# Nanobody design against CbpM

The target was the chaperone modulatory protein CbpM from Gammaproteobacteria.

Target sequence: MTEHYFKLSLTDICVAVRLPEAVFVELVQHDIVRPLGAEPAQWVFDTSMLAIAQRAARLHRDLELDWAAVAIVEKLIEQREQLQSENQLLRQQLDRFLDESRNF

Starting nanobody, numbered sequentially along the chain: QVQLVETGGGLVQAGGSLRLSCAASGNISSIVVNGWFRQAPGKQRELVAAIFLSGSINYADSVKGRFTISRDNTKGSVYLQMNSLKPEDTAVYYCAANSLDILDEVSDYWGRGTQVTVSS

Co-folded model of the target and the binder:
């Protein structure tokens, strides 16, 4: 899976989401996106961070949230998405178990 | 939604050249990166080359200096020029793209793949 994704530099991701690099540095400083690398010139992003960055910018712009508030919202969305994924997996496992007991 | 179709694969002798083409149709304006991946039998799929909306290009170390990726921005076509081919380049080559839509969704698109076989 990780071998099947593109790796983006700061310039690449900023062009893709149409954000100034200074704004994108704010996203990293507030832990909204977490690239690999110590310094901006060395940062490596993956494409999953494109959606996060674009949404964060929209929340900041459209809801007039400061970056600290945006960071909290992004964390809650991430947690909600993770819980939904776990719920779906558990329901699929339960359904499979119930179907197997009916077929015996 | 984007469809990708590869052409140009085939059988070639070691040291030879081959040019792969990837035609894109659909909402190509949403594409933010194009690339080529390859998968040899029994191996994991690996990135070969990528070209970004910024114009940046990345290559796998194993193909640097031998392969060249390019993109025709007006047609949305992506090309991979493969020179000095070696038997280890034998694989199915896949055209791939990521898109970012206005609903903040990233989508992965893959072609069906084209076989490249390099004989020794």
């Amino acid at each position: 899976m990780t071998e099947h994704y593109f790796k983006l530099s700061l310039t690449d991701i900023c062009v893709a989401v149409r954000l100034p690099e200074a704004v994108f540095v704010e996203l990293v400083q507030h832990d909204i996106v977490r690239p690999l690398g110590a310094e901006p010139a060395q940062w490596v992003f993956d494409t999953s961070m494109l959606a996060i960055a674009q949404r964060a910018a929209r929340l900041h712009r459209d809801l007039e949230l400061d970056w600290a508030a945006v960071a909290i919202v992004e964390k809650l969305i991430e947690q909600r998405e993770q819980l939904q994924s776990e719920n779906q997996l558990l329901r699929q496992q339960l359904d499979r178990f119930l179907d197997e007991s009916r077929n015996f | 939604q984007v469809q990708l179709v590869e052409t140009g694969g085939g059988l070639v002798q070691a040291g030879g050249s081959l040019r792969l083409s990837c035609a894109a149709s659909g909402n190509i304006s949403s594409i933010v990166v194009n690339g080529w991946f390859r998968q040899a039998p029994g191996k994991q799929r690996e990135l070969v080359a990528a070209i970004f909306l910024s114009g940046s290009i990345n290559y796998a170390d194993s193909v640097k200096g031998r392969f060249t990726i390019s993109r025709d921005n007006t047609k949305g076509s992506v090309y991979l020029q493969m020179n000095s081919l070696k038997p280890e380049d034998t694989a199915v080559y896949y055209c791939a793209a990521n898109s970012l839509d206005i609903l903040d969704e990233v989508s992965d698109y893959w072609g069906r793949g084209t076989q490249v076989t390099v004989s020794s």

All structures and binding effects described here were predicted by computation, not measured.

## 1. p.Ile102Pro

The mutation p.Ile102Pro in the binder's CDR3 was predicted to be beneficial relative to the starting design. Isoleucine had only grazed target Gln54, while proline lightly touched both Gln54 and Arg58. Such marginal contacts hardly explained the gain. Proline restricts the backbone and may have steadied this version of the loop. The mutant became the reference, the best design so far and the basis for further mutations.

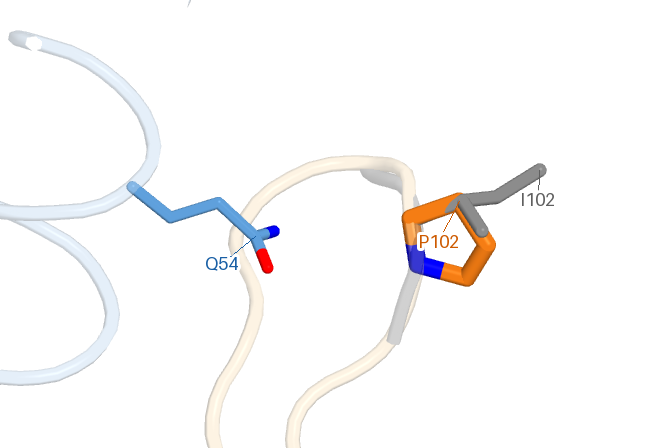
Close-up of p.Ile102Pro near target Gln54, with the old side chain in gray, the new one in orange and target residues in blue. Dashes in these pictures mark polar contacts in a single prediction; the text follows the consensus of the predictions, so the two can differ.

## 2. p.Val33Ile

With p.Val33Ile in CDR1, predicted binding was unchanged. Valine had rested against target Phe6, and isoleucine, one carbon larger, kept that contact while also reaching Leu8. This hydrophobic patch appeared to accommodate either branched side chain. The reference was retained.

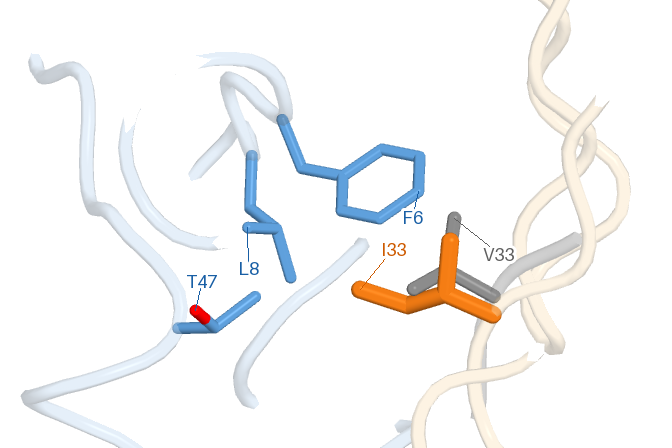
The p.Val33Ile site with target Phe6, Leu8 and Thr47.

## 3. p.Asn34Thr

Also in CDR1, p.Asn34Thr was predicted to be neutral. Both small polar residues merely brushed target Phe6, so there was probably little to gain or lose. The reference kept Asn34.

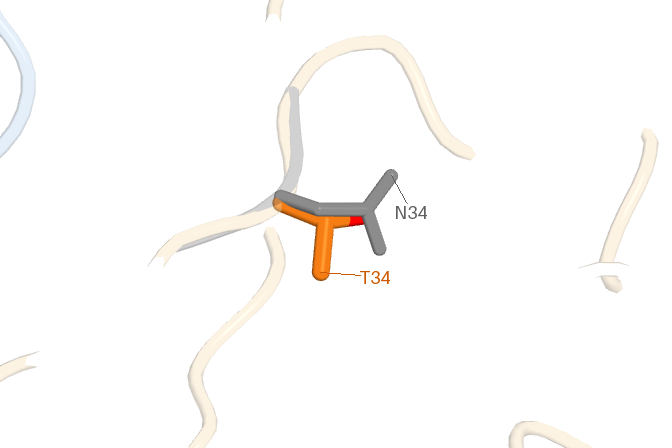
The p.Asn34Thr site, with no target residue close enough to be drawn.

## 4. p.Leu53Arg

The predicted effect of p.Leu53Arg in CDR2 was strongly negative. Leucine had made a hydrophobic contact with target Val15. Arginine gave this up, hydrogen-bonded to the backbone of target Ala16 and brought its positive charge near that of target Arg18. Lost packing and charge repulsion probably outweighed the new bond. The mutation was discarded.

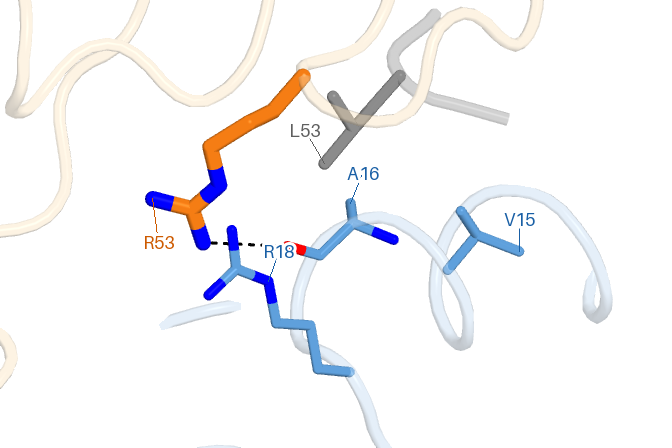
The p.Leu53Arg site with target Val15, Ala16 and Arg18.

## 5. p.Val32Gly, p.Ser54Asn and p.Leu100Asn

When p.Val32Gly, p.Ser54Asn and p.Leu100Asn were combined, one in each CDR, predicted binding was greatly reduced. The mutant could not be placed reliably on the target, leaving only the old contacts to interpret.

In the reference, binder Val32 lay against target Ala16, binder Ser54 hydrogen-bonded to target Asp12 and touched Val15, and binder Leu100 nestled against target Leu50, Ala51 and Gln54. Removing one hydrophobic side chain, making another polar and enlarging the serine could each have done harm, but their effects could not be separated. None was kept.

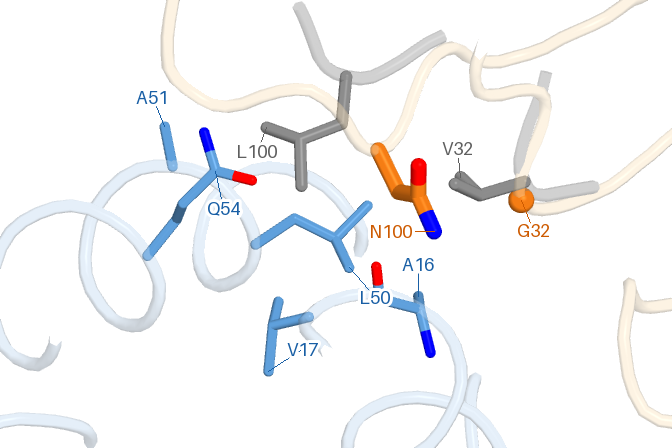
The mutations p.Leu100Asn and p.Val32Gly, laid onto the earlier design's pose, with target Ala16, Val17, Leu50, Ala51 and Gln54.

## 6. p.Val33Gln, p.Asn98Glu and p.Leu100Gln

Together, p.Val33Gln in CDR1 and p.Asn98Glu and p.Leu100Gln in CDR3 were predicted to be highly deleterious. No dependable binding geometry emerged. The original residues had covered a largely nonpolar target surface: position 33 met Phe6, position 98 met Phe6 and Thr47, and position 100 met Leu50, Ala51 and Gln54. Burying amides and a carboxylate there would probably have cost them their hydrogen bonds to water with little in return, although no single mutation could be blamed. The reference stood.

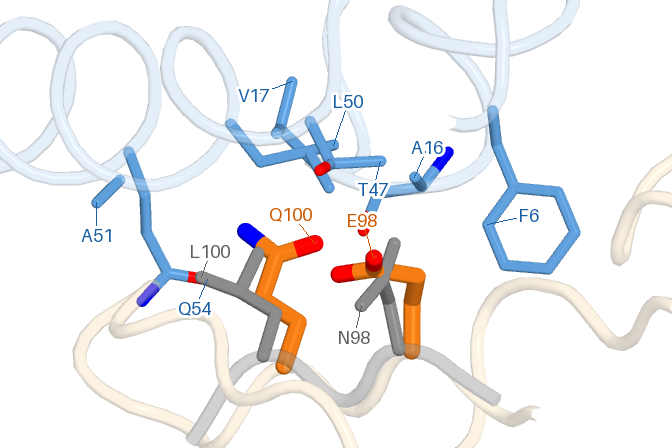
The mutations p.Leu100Gln and p.Asn98Glu, laid onto the earlier design's pose, with target Phe6, Ala16, Val17, Thr47, Leu50, Ala51 and Gln54.

## 7. p.Asn98Val

Predicted binding was improved by p.Asn98Val in CDR3. Valine sat against the same target residues as asparagine, Phe6 and Thr47, but its compact hydrocarbon side chain probably suited the aromatic ring better than an amide did.

Other contacts shifted too. Binder Leu100 gained a contact with target Val17, and binder Asp108 formed hydrogen bonds to the backbone and side chain of target Thr2, while binder Phe52 lost touch with target Lys7. This mutant, carrying Val98 and Pro102, became the reference.

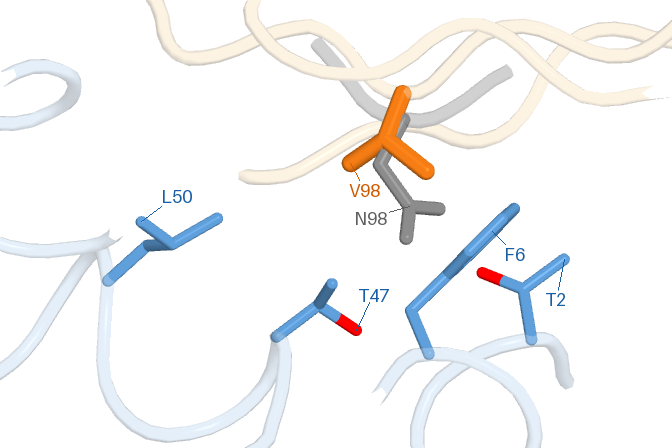
The p.Asn98Val site with target Thr2, Phe6, Thr47 and Leu50.

## 8. p.Ser99Arg

The CDR3 mutation p.Ser99Arg had no appreciable predicted effect. Neither residue engaged the target consistently, which probably explained why a long, charged side chain was tolerated between two interface positions. Binder Asp104 lost its contact with target Ala51 at no evident cost. The reference kept Ser99.

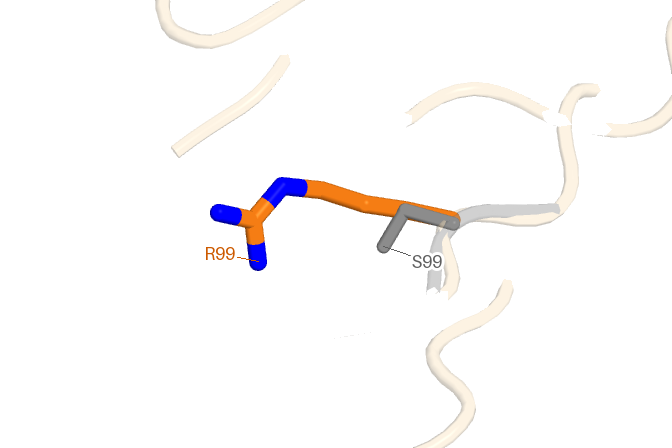
The p.Ser99Arg site, with no target residue near enough to be shown.

## 9. p.Leu103Arg

For p.Leu103Arg in CDR3, predicted binding was essentially unchanged. Leucine had no persistent partner on the target, and arginine only skimmed Gln54, suggesting an exposed position that could accept a charge. Elsewhere, binder framework residue Leu47 picked up target Tyr5, and binder Asp104 drew away from target Ala51. The mutation was not carried forward.

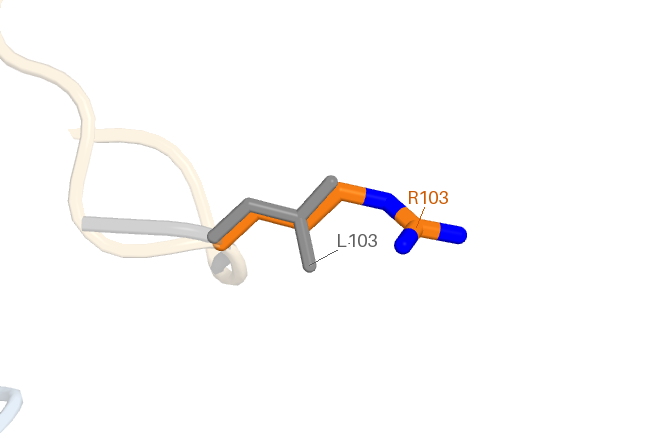
The p.Leu103Arg site, with no target residue within drawing distance.

## 10. p.Val98Met

Introducing p.Val98Met in CDR3 greatly reduced predicted binding. Methionine still contacted target Phe6 and Thr47, but binder Val106 lost its hold on target Leu50, while binder Phe52 regained target Lys7. Hydrophobicity alone was evidently insufficient. The longer, more flexible side chain may have crowded a space that suited valine and disturbed the neighboring packing. Val98 stayed in the reference.

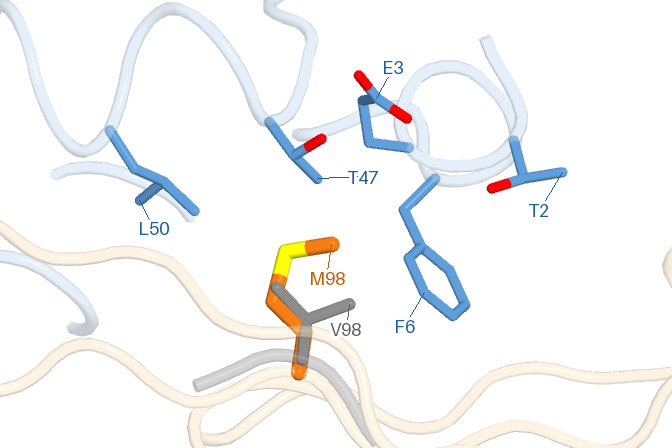
The p.Val98Met site with target Thr2, Glu3, Phe6, Thr47 and Leu50.

## 11. p.Asp104Gly

The mutation p.Asp104Gly in CDR3 was predicted to be neutral. Aspartate had lain against target Ala51, Gln54 and Arg55, with a hydrogen bond to Gln54 and a salt bridge to Arg58. Glycine retained only faint contact with Ala51 and Gln54. The polar network apparently contributed little overall, perhaps because water competes well for such interactions at an interface edge. The reference was left as it was.

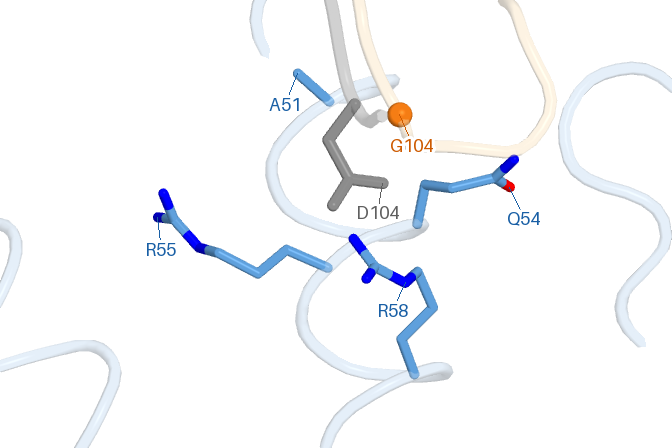
The p.Asp104Gly site with target Ala51, Gln54, Arg55 and Arg58.

## 12. p.Ser56Tyr

In CDR2, p.Ser56Tyr had a strongly negative predicted effect. The serine hydroxyl had hydrogen-bonded to target Asp12, whereas tyrosine simply pressed against that residue. Covering a carboxylate with a bulky ring while taking away one of its bonding partners was the likely cost. Binder Phe52 also gained target Lys7, and binder Asp104 lost target Ala51. Ser56 was retained.

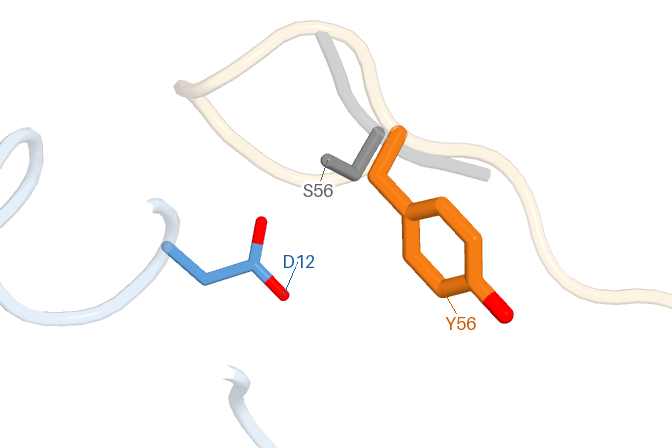
The p.Ser56Tyr site with target Asp12.

## 13. p.Asp104Ser

Predicted binding was unchanged with p.Asp104Ser in CDR3. Serine stayed against target Ala51 and Gln54, bonded to Gln54 through both backbone and side chain, and replaced the Arg58 salt bridge with a hydrogen bond. The contact with target Arg55 disappeared, as did the backbone hydrogen bond from binder Asp101 to target Gln54. Like glycine, serine suggested that a negative charge was dispensable here. The reference kept Asp104.

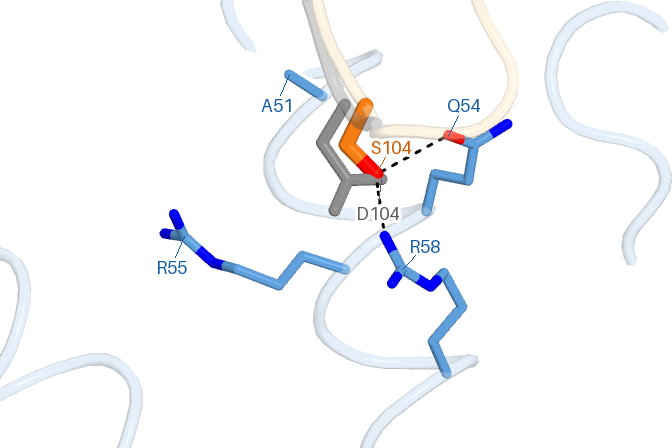
The p.Asp104Ser site with target Ala51, Gln54, Arg55 and Arg58.

## 14. p.Ala50Val, p.Ser54Asp and p.Leu103Lys

The combination of p.Ala50Val and p.Ser54Asp in CDR2 with p.Leu103Lys in CDR3 was predicted to be severely deleterious. The modelled complex was too uncertain for new contacts to be assigned.

Previously, binder Ala50 had abutted target Phe6, binder Ser54 had bonded to target Asp12 beside Val15, and binder Leu103 had lacked a regular partner. Valine might have crowded Phe6, and aspartate would have put a second negative charge next to Asp12. Lysine seemed a less likely cause, since arginine had been tolerated at 103, but none of the three was tested alone. All were discarded.

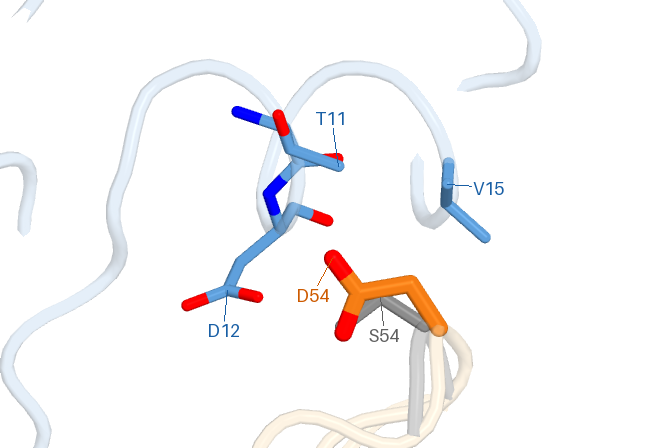
The mutation p.Ser54Asp, laid onto the earlier design's pose, with target Thr11, Asp12 and Val15.

## 15. p.Leu53Tyr

With p.Leu53Tyr in CDR2, predicted binding was reduced. Tyrosine preserved leucine's contact with target Val15 and added a hydrogen bond to Arg18. Binder Leu47 gained target Tyr5, and binder Asp104 lost target Ala51. These contacts did not readily explain the decline. Taken with the more damaging arginine, the result suggested that larger, more polar side chains fitted this spot less well than leucine, which remained in the reference.

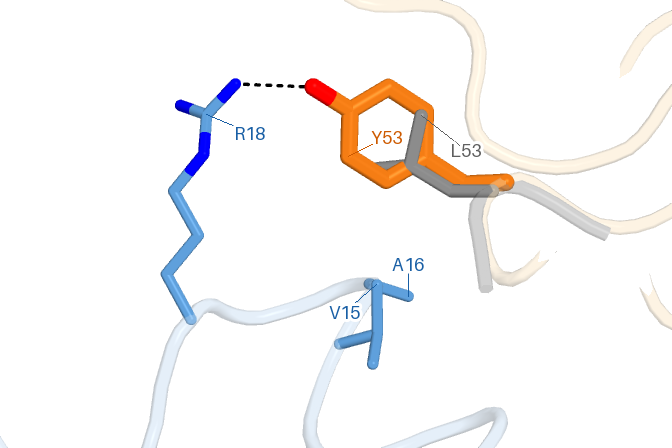
The p.Leu53Tyr site with target Val15, Ala16 and Arg18.

## 16. p.Pro102Ile

The reversion p.Pro102Ile in CDR3 was predicted to be neutral. Proline's light contacts with target Gln54 and Arg58 gave way to a glancing one with Gln54 alone, and binder Leu47 gained target Tyr5. The advantage of proline in mutant 1 was therefore not reproduced with Val98 present, so it may have been modest or dependent on the surrounding loop. The reference kept Pro102.

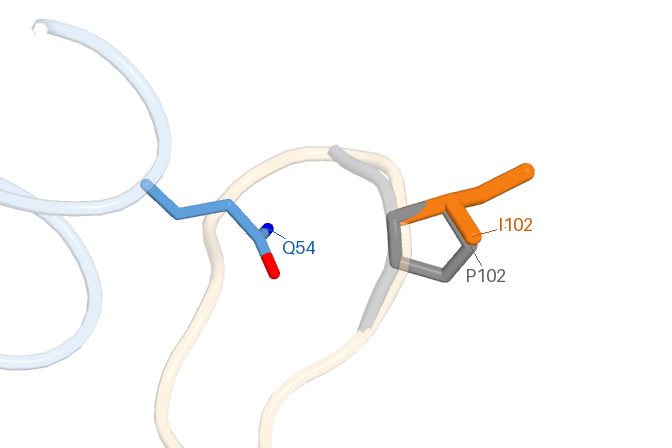
The p.Pro102Ile site with target Gln54.

## 17. p.Asp101Glu

The predicted effect of p.Asp101Glu in CDR3 was negligible. Both residues hydrogen-bonded to target Gln54 through their backbone, an interaction that a slightly longer acidic side chain would not be expected to disturb. The mutation was not adopted.

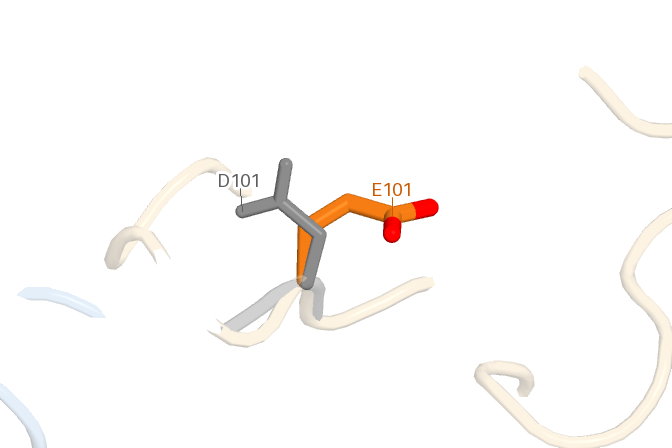
The p.Asp101Glu site, with no target residue close enough to be drawn.

## 18. p.Val33Ile, p.Leu103Asn and p.Glu105Lys

Combining p.Val33Ile in CDR1 with p.Leu103Asn and p.Glu105Lys in CDR3 improved predicted binding. Isoleucine again extended the contact at position 33 from target Phe6 to Leu8. Asparagine grazed target Gln54, where leucine had made no lasting contact, and neither glutamate nor lysine at 105 engaged the target consistently. Binder Asp104 lost target Ala51.

The contacts did not identify the source of the gain. On an earlier reference, p.Val33Ile alone had been neutral, and the other two mutations were never isolated. Fuller packing, removal of an exposed leucine and the altered loop charge could each have contributed. All three mutations entered the new reference.

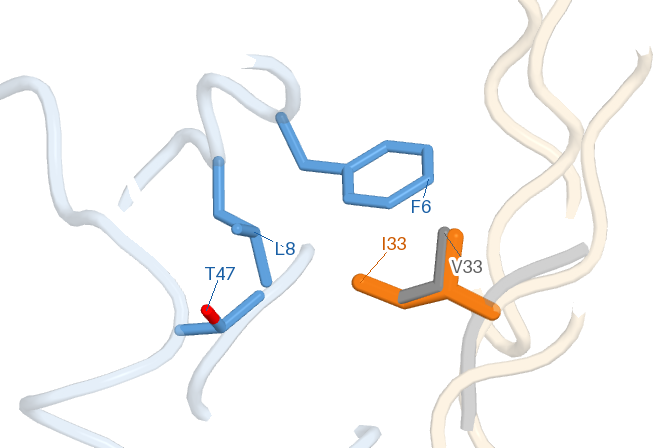
The p.Val33Ile site in this mutant, with target Phe6, Leu8 and Thr47.

## 19. p.Ile57Thr

In CDR2, p.Ile57Thr left predicted binding unchanged. Neither side chain maintained contact with the target, so the added polarity probably mattered little. Binder Leu47 gained a contact with target Phe6 without evident benefit. The reference kept Ile57.

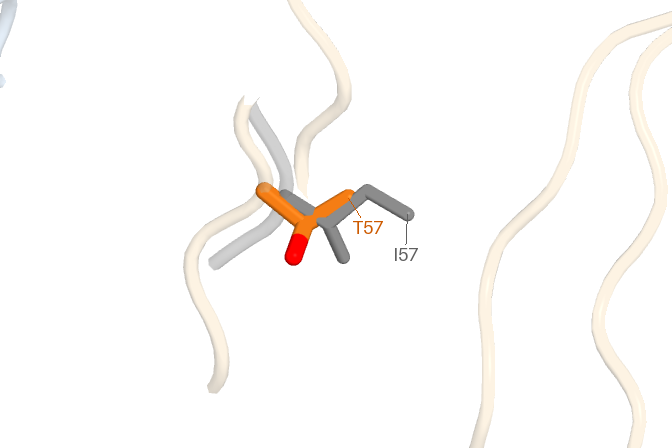
The p.Ile57Thr site, with no target residue near enough to be shown.

## Final design

Mutant 18 was the best design overall. It differed from the start by p.Val33Ile, p.Asn98Val, p.Ile102Pro, p.Leu103Asn and p.Glu105Lys. Its predicted binding was greatly improved over the starting nanobody, and its interface was modelled with confidence.

Final sequence: QVQLVETGGGLVQAGGSLRLSCAASGNISSIVINGWFRQAPGKQRELVAAIFLSGSINYADSVKGRFTISRDNTKGSVYLQMNSLKPEDTAVYYCAAVSLDPNDKVSDYWGRGTQVTVSS

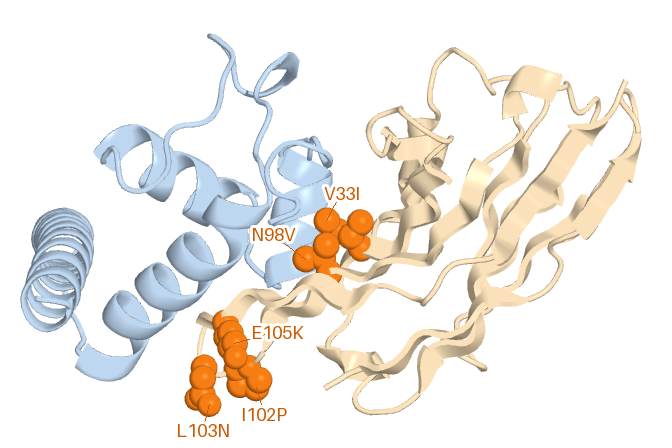
The whole final complex, with the target in pale blue, the binder in pale orange and side chains that differ from the start as orange spheres.

## What the predictions favored against CbpM

The predictions favored closely fitting hydrophobic side chains around target Phe6, which was enclosed by binder Ile33, Phe37, Ala50, Phe52 and Val98. Position 98 was best served by a short, branched residue: valine was preferred to asparagine and strongly preferred to methionine. Position 33 accepted valine or isoleucine.

Along the target helices, binder Val32 covered Ala16, binder Leu53 covered Val15, and binder Leu100 and Val106 shared Leu50 and Ala51, with Leu100 also reaching Val17 and Gln54. Nonpolar residues appeared to suit these sites, although positions 32 and 100 were changed only in combinations and 106 was never varied.

At target Asp12, the models favored small hydroxyl donors, supplied by binder Ser54 and Ser56. The evidence was direct for position 56 and came only from combined mutations for 54. By contrast, the salt bridge from binder Asp104 to target Arg58 appeared dispensable, and binder positions 34, 57, 99, 101 and 103 tolerated the single substitutions tried.

The predictions argued against bulk at binder positions 56 and 98 and against larger polar residues at 53, especially a positive charge near target Arg18. More tentatively, they disfavored an acid beside target Asp12 and polar replacements for the hydrophobic residues at the center of the interface.